Substitutions in a nanobody against a Pleosporales kinesin light chain

An arginine stands out at this site on the Pleosporales kinesin light chain, a long, positively charged side chain on a helical surface rich in glutamate, leucine and methionine. The structures and binding outcomes here are all computational predictions, and none is measured.

The target, which may be one domain of the protein: MANLASTYRNQGRLKESEELEVQVMETSKRVLTNEHPDTLTSMANLAFTLQSQARHEEALALMERCFQLRELVLGKQHPNTQSSLNTLSDWRAECE

The starting nanobody: EVQLVESGGGLVQAGGSLRLSCVASGIPFGSNTLAWYRQPPGNERDWVATISRRSISYADSVKGRFTVSRDNAKNTLYLQMNSLEPEDTATYYCWDVSELIWGQGTLVTVSS

Predicted starting complex, target first:
Amino acid sequence: MANLASTYRNQGRLKESEELEVQVMETSKRVLTNEHPDTLTSMANLAFTLQSQARHEEALALMERCFQLRELVLGKQHPNTQSSLNTLSDWRAECE
Amino acid sequence: EVQLVESGGGLVQAGGSLRLSCVASGIPFGSNTLAWYRQPPGNERDWVATISRRSISYADSVKGRFTVSRDNAKNTLYLQMNSLEPEDTATYYCWDVSELIWGQGTLVTVSS
Repeated sequence: MANLASTYRNQGRLKESEELEVQVMETSKRVLTNEHPDTLTSMANLAFTLQSQARHEEALALMERCFQLRELVLGKQHPNTQSSLNTLSDWRAECE
Repeated sequence: EVQLVESGGGLVQAGGSLRLSCVASGIPFGSNTLAWYRQPPGNERDWVATISRRSISYADSVKGRFTVSRDNAKNTLYLQMNSLEPEDTATYYCWDVSELIWGQGTLVTVSS
């Protein structure tokens, strides 16, 4: 699903990518919890798709939550936590 | 227990108006980013509108017809829907993006 969603994004089919990513995130949340690394990955993927659609405020909110949970669960130094932090820094600079 | 509850849905004729409400319990909305989505019968969930601390944005299909607002004192998110069309028929969902909580939905049916 994530690879298909990425393919749709590269083809400019952003609504179709978003649809798949919402389904993946909601399923993972239900089965695994909000704090599970797979759920957090699905949150990040959705945030990237929203950003590509210029839905900057929704993308920021979602990535901020993802970063907060990654920091709590994985720790500050984990590569996924740092990836979220770096992405937030980049996106905040673009909104300037 | 944290819940979002939508209300205000119903049957309306094309050209009519409805106002949807979403009330949060168990947690305040505060300055959280909130959104409305809709799921037409037999179709996938579509984005409608987002309200954040800084801005409000709308899907192209609803611009000029729908207005989102919130009343933090009442912990309520609103969607004013005017000039309704049959294609607006859907279950409408409230989403607290910051807390990852969806409401249960309220059905809007627009007849021709």

Numbering runs sequentially along each chain and follows no antibody scheme. At the outset, the binder's CDR2 lies by target Glu57 and Glu58, its CDR1 touches target Ala61, and its CDR3 spans target Met25, Met43, Leu62 and that arginine, Arg65. This is the first working design.

1. S52E and S55T in CDR2 come with L100S in CDR3. Binder Ser52 rests against target Glu57, which Ser55 only grazes, while Leu100 touches target Met43 and makes a backbone hydrogen bond to Lys29. In the model, the combination seems unfavorable to binding. No reliable pose emerges, so the working design stays. Placing an acid near target Glu57 or losing the leucine's hydrophobic surface could each be responsible.

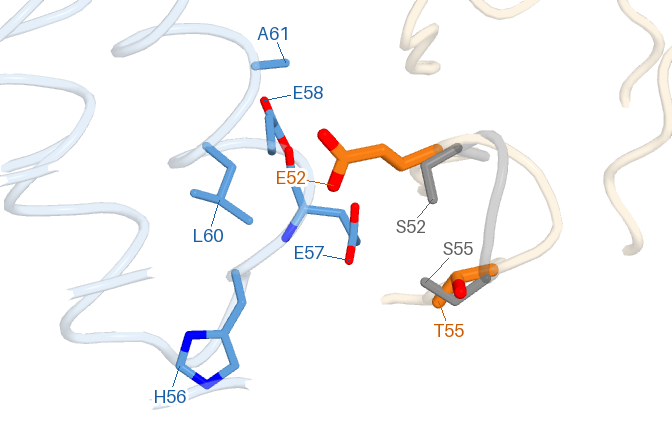
S52E and S55T overlaid on the earlier pose, with old side chains gray, new ones orange, and target residues including Glu57 and Glu58 blue. Dashes in these pictures mark polar contacts in a single prediction; the text goes by what most predictions agree on, which may be fewer bonds.

2. L100W enlarges the CDR3 leucine that contacts target Met43 and Lys29. If tested, this variant is predicted to come out far ahead of the working design. The tryptophan lies against target Met25, Lys29, Asn34, Thr39, Met43, Arg65 and Leu69. Binder Arg45 and Trp102 also reach target Val22, and binder Trp95 reaches target Leu62. The broad indole probably covers a patch of methionine, leucine and the aliphatic stems of basic residues that the smaller side chain only partly fills. L100W is carried forward.

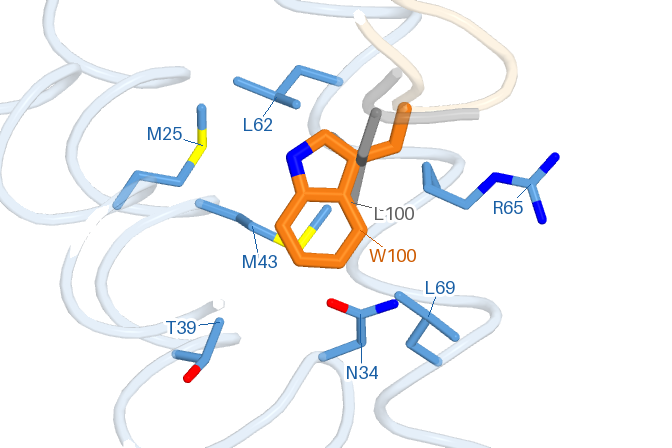
L100W among target Met25, Asn34, Thr39, Met43, Arg65 and Leu69.

3. V97K, E99Y and W100H all alter CDR3. Binder Val97 sits on target Glu58, Ala61 and Leu62, Glu99 forms a salt bridge with target Arg65, and Trp100 covers the methionine patch. Carrying these, the nanobody is predicted to be a much weaker binder than the working design. It cannot be placed with confidence and is dropped. A charge on a nonpolar surface, a lost salt bridge and a smaller, more polar ring are all plausible costs.

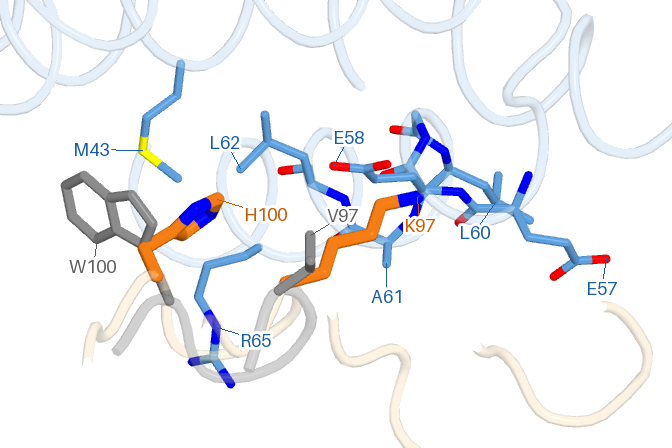
W100H and V97K overlaid on the earlier pose, near target Met43, Glu58, Leu62 and Arg65.

4. T33V, S52T and V97I make one small change in each CDR. Binder Thr33 touches target Ala61, Ser52 touches target Glu57, and Val97 meets target Glu58, Ala61 and Leu62. For this set, the model expects binding to rise. Val33 now reaches target Glu58 too, Thr52 and the binder's unchanged Ser55 both hydrogen-bond to target Glu57, and Ile97 keeps the valine's partners. Binder Tyr37 loses its bond to target Glu58. A snugger fit of these beta-branched side chains may explain the gain, though none can be credited alone. All three join the working design.

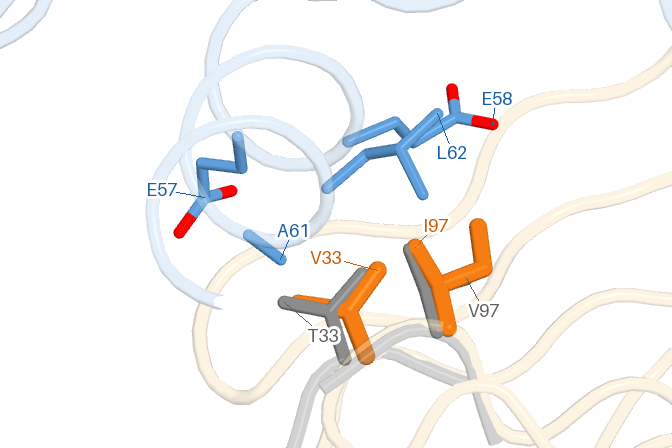
V97I and T33V beside target Glu57, Glu58, Ala61 and Leu62.

5. S98N replaces a CDR3 serine that only brushes target Ala61 and Arg65. Predicted engagement of the target intensifies. Asn98 makes a backbone hydrogen bond to target Arg65, so the asparagine may help by settling the loop into a suitable shape. The substitution is kept.

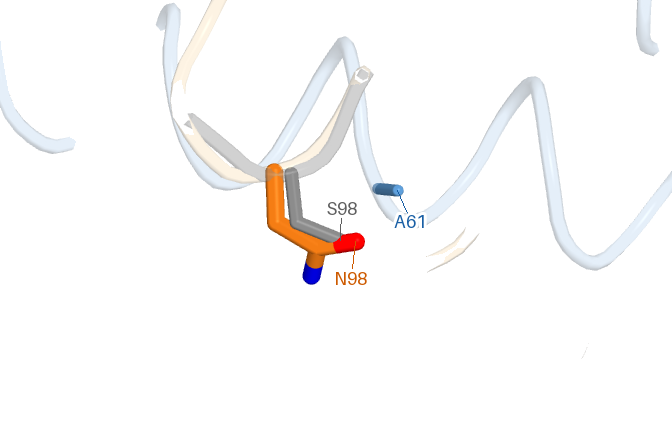
S98N next to target Ala61.

6. R54S in CDR2 accompanies E99D and W100L in CDR3. Binder Arg54 leans on target Glu57, Glu99 pairs with target Arg65, and Trp100 covers its patch, now with a backbone bond to target Lys29. Together these seem strongly unfavorable to modelled binding. Ser54 hydrogen-bonds to target Glu57, but the shorter Asp99 finds no lasting partner. Leu100 keeps the backbone bond yet rests only on target Met43 and Arg65. Lost reach and coverage in CDR3 probably account for the drop, and the variant is set aside.

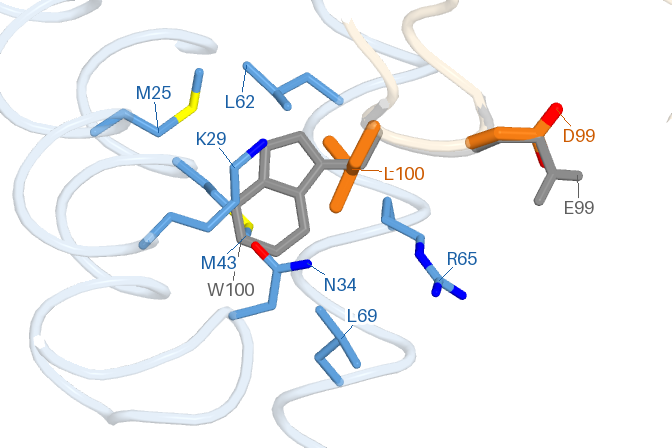
W100L and E99D with target Met25, Lys29, Met43 and Arg65.

7. I97H changes the CDR3 isoleucine seated on target Glu58, Ala61 and Leu62. In a test, it would be expected to finish far behind the working design. His97 gains a hydrogen bond to target Glu58 but leaves Ala61, and binder Trp95 loses target Leu46 and Leu62. The flat, polar ring apparently disturbs a hydrophobic cluster worth more than the new bond. Ile97 stays.

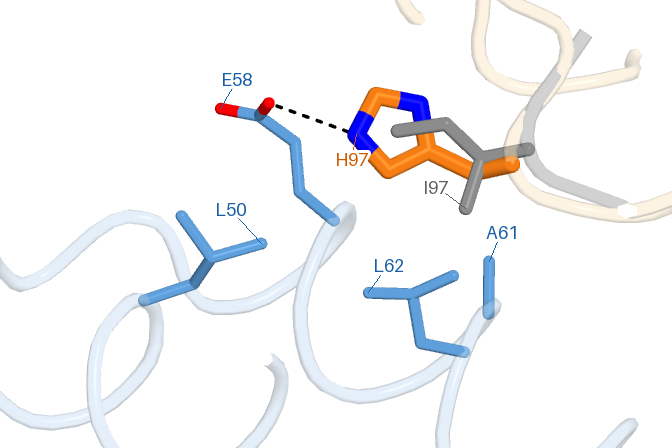
I97H near target Leu50, Glu58, Ala61 and Leu62.

8. T52Y, S55R and N98Y introduce three larger side chains. Binder Thr52 and Ser55 hydrogen-bond to target Glu57, and Asn98 has its backbone bond to target Arg65. With these, the nanobody is predicted to bind much more weakly. Both tyrosines bond to target Glu64, and the new binder arginine forms a salt bridge with target Glu57. The pose shifts, however, adding some bonds elsewhere while separating binder Val33 from target Glu58 and binder Tyr37 from target Glu18. The bulk may force a poorer seating, though the contacts alone do not explain so large a loss. None is kept.

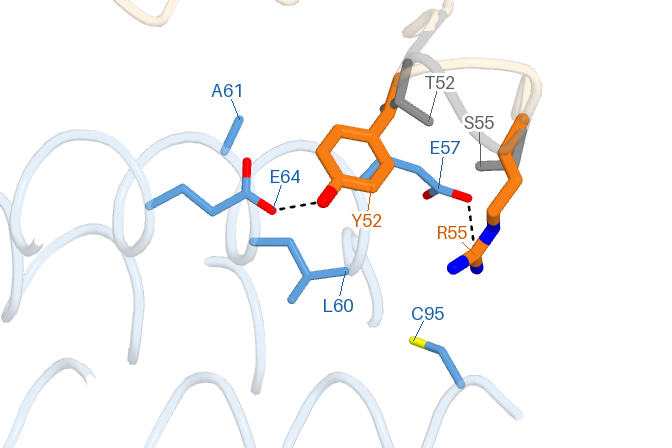
T52Y and S55R near target Glu57, Leu60 and Glu64, with the old binder overlaid on the new pose.

9. W100L alone restores leucine where the binder's tryptophan spans the patch around target Met25 and Met43. Here the model expects binding to fall sharply. Leucine retains target Met43, Arg65 and the backbone bond to Lys29, but gives up Met25, Asn34, Thr39 and Leu69. This isolates position 100 and suggests that the area covered by the ring is what counts. Trp100 remains.

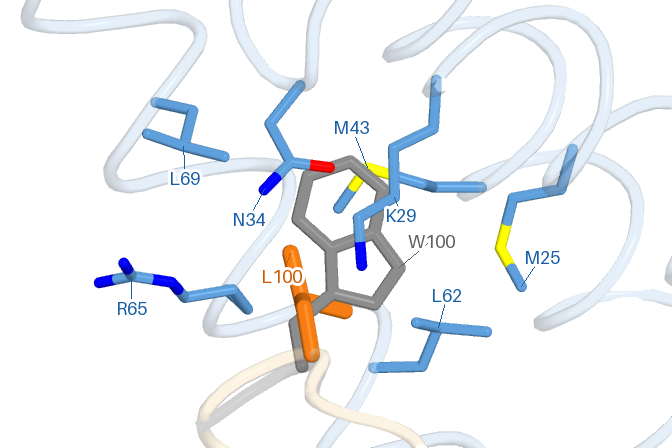
W100L amid target Met25, Asn34, Met43, Arg65 and Leu69.

10. R54N, E99W and W100N replace the binder residues that meet target Glu57, Arg65 and the methionine patch, respectively. Computed engagement wanes greatly. There is no trustworthy pose, and the variant is discarded. A tryptophan at 99 seemingly cannot make up for the combined changes, which remove both the acid and the ring at 100.

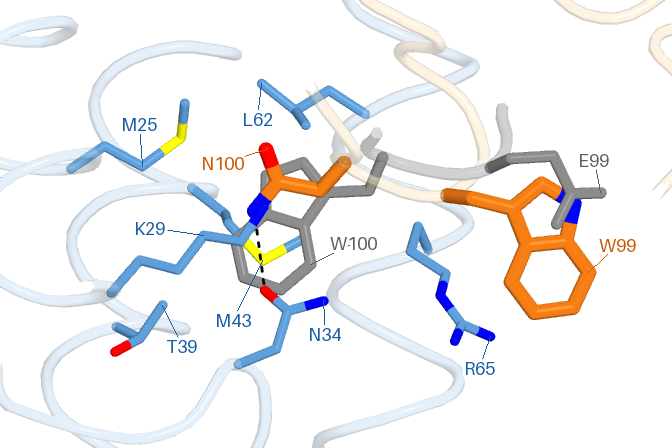
W100N and E99W with target Met25, Lys29, Met43 and Arg65.

11. T52S and R54D alter two CDR2 residues touching target Glu57, while W100L alters the residue on the methionine patch. The trio appears highly unfavorable to predicted binding. Ser52 preserves the threonine's contacts, Asp54 brings a negative charge close to target Glu57, and Leu100 again covers less surface. The leucine alone could explain the result, with repulsion perhaps adding to it. The working design is unchanged.

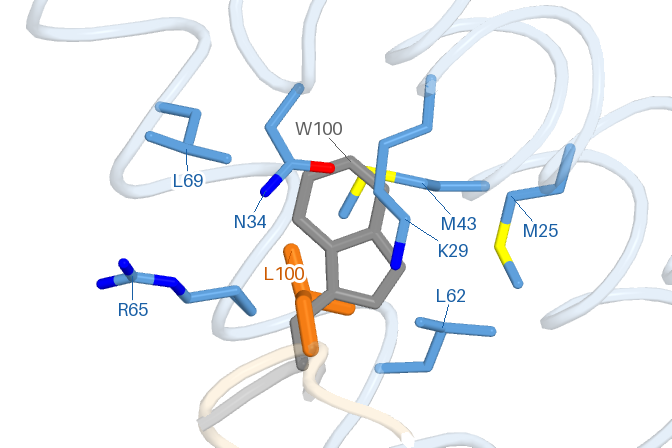
W100L against target Met25, Lys29, Met43 and Leu69.

12. N98K swaps the CDR3 asparagine that has a backbone bond to target Arg65. If tested, it is expected to trail the working design by a wide margin. Lys98 loses the bond and merely skims target Glu64 and Arg65. A positive charge near the arginine, or a change in loop shape, may be the cause. Asn98 is retained.

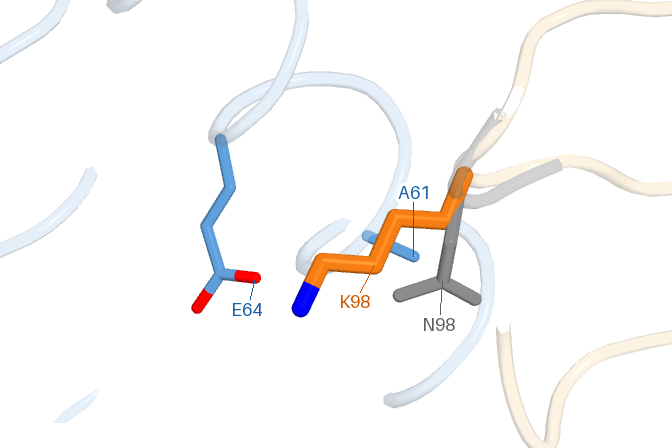
N98K beside target Ala61 and Glu64.

13. T52I and S55E replace the binder's two hydrogen-bond partners of target Glu57, and E99R replaces its salt-bridge partner of target Arg65. Carrying them, the nanobody is modelled as a far weaker binder. It finds no convincing pose and is not pursued. Arginine facing arginine and the missing hydroxyl at 52 are reasonable suspects, but their effects cannot be separated.

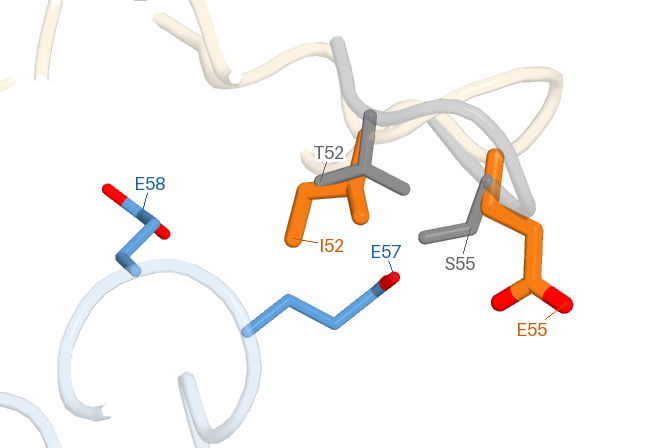
T52I and S55E overlaid on the earlier pose, by target Glu57 and Glu58.

14. V33I in CDR1 comes with T52R and R54K in CDR2. Binder Val33 touches target Glu58 and Ala61, and the other two positions contact target Glu57. The model expects a steep fall in binding. Without a dependable pose, crowding by the longer side chains at 33 and 52 is only a guess. The working design stands.

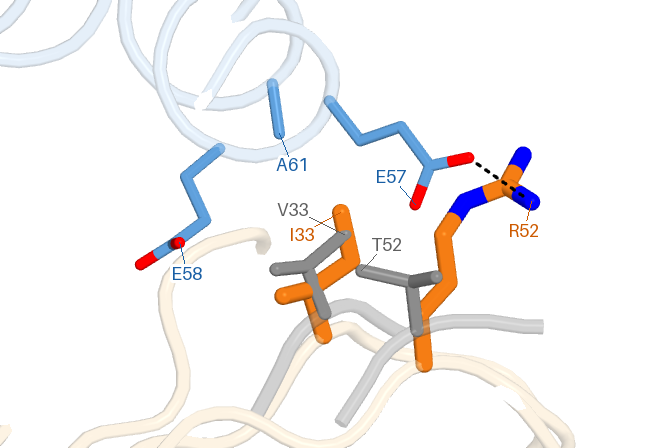
V33I and T52R near target Glu57, Glu58 and Ala61.

15. R54S and S55T change two binder neighbors of target Glu57, and W100L changes the residue covering the methionine patch. Predicted engagement drops off markedly. Ser54 and Thr55 both hydrogen-bond to target Glu57, while Leu100 shows its familiar smaller footprint. The CDR2 bonds apparently cannot compensate for the missing indole, and nothing is carried forward.

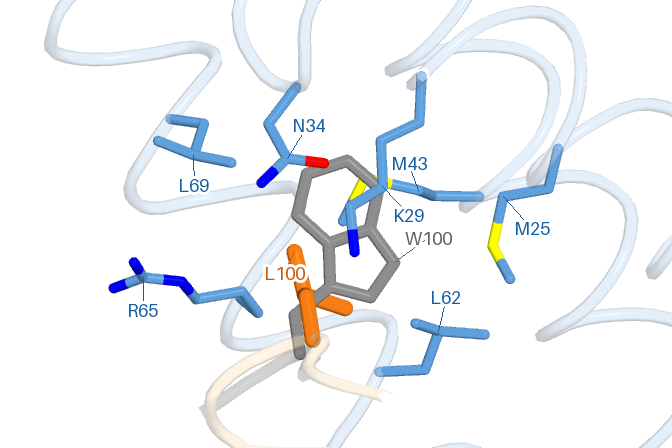
W100L with target Met25, Asn34, Met43 and Arg65.

16. T52N replaces the CDR2 threonine that both touches and hydrogen-bonds to target Glu57. In the working design, it seems very unfavorable to computed binding. Asn52 still touches the glutamate but makes no bond, and binder Arg54 and Ser55 lose their contacts with it. Threonine's compact shape and hydroxyl probably position the whole loop, so it stays.

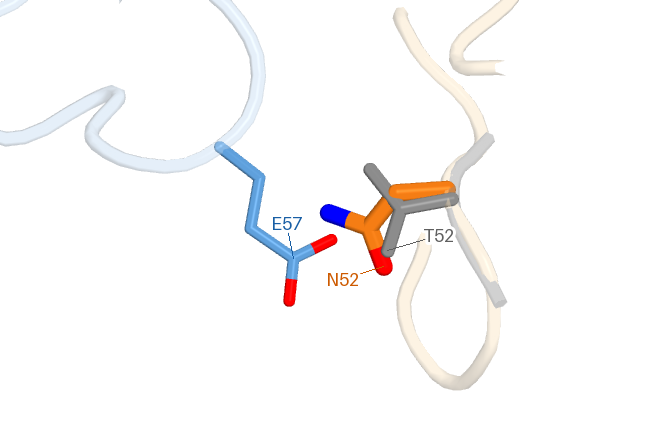
T52N at target Glu57.

17. S55D puts an acid in place of the CDR2 serine that hydrogen-bonds to target Glu57. If tested, it is predicted to come out about level with the working design. Asp55 has no steady contact with the target, which suggests that the serine's bond is dispensable and that the acid can point away. Ser55 is kept.

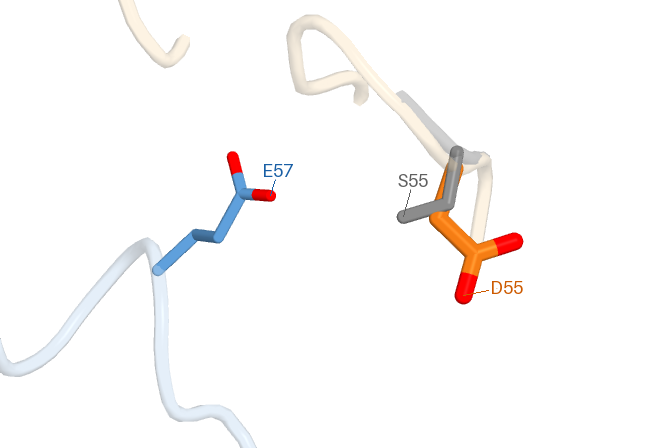
S55D near target Glu57.

The best design overall is variant 5, which carries T33V, S52T, V97I, S98N and L100W. Its interface is confidently modelled, and it is predicted to bind far better than the starting nanobody.

Its sequence: EVQLVESGGGLVQAGGSLRLSCVASGIPFGSNVLAWYRQPPGNERDWVATITRRSISYADSVKGRFTVSRDNAKNTLYLQMNSLEPEDTATYYCWDINEWIWGQGTLVTVSS

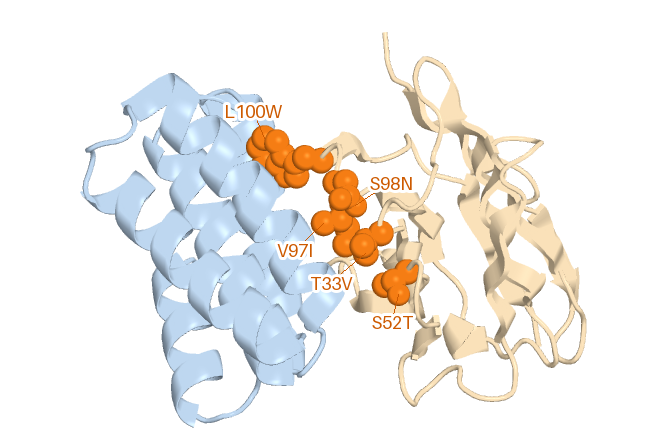
The whole final complex, with the target pale blue, the binder pale orange and the side chains that differ from the start as orange spheres.

Above all, the predictions favor a tryptophan at binder position 100, spread over the target patch around Met25, Met43 and Leu69. They also favor a branched aliphatic residue at 97 against target Ala61 and Leu62, asparagine at 98 beside target Arg65, and a small hydroxyl-bearing residue such as threonine at 52 facing target Glu57. Binder Val33, Arg54 and the salt-bridging Glu99 belong to the favored interface, though none is varied alone. Binder Tyr37, Trp47, Thr50, Trp95 and Trp102 supply further contacts and are never varied, while position 55 tolerates aspartate.

The predictions disfavor a smaller residue at 100, histidine at 97, lysine at 98 and asparagine at 52, and every combination with a bulkier residue at 52 also fares poorly. On this target, new hydrogen bonds do not appear to repay lost hydrophobic packing.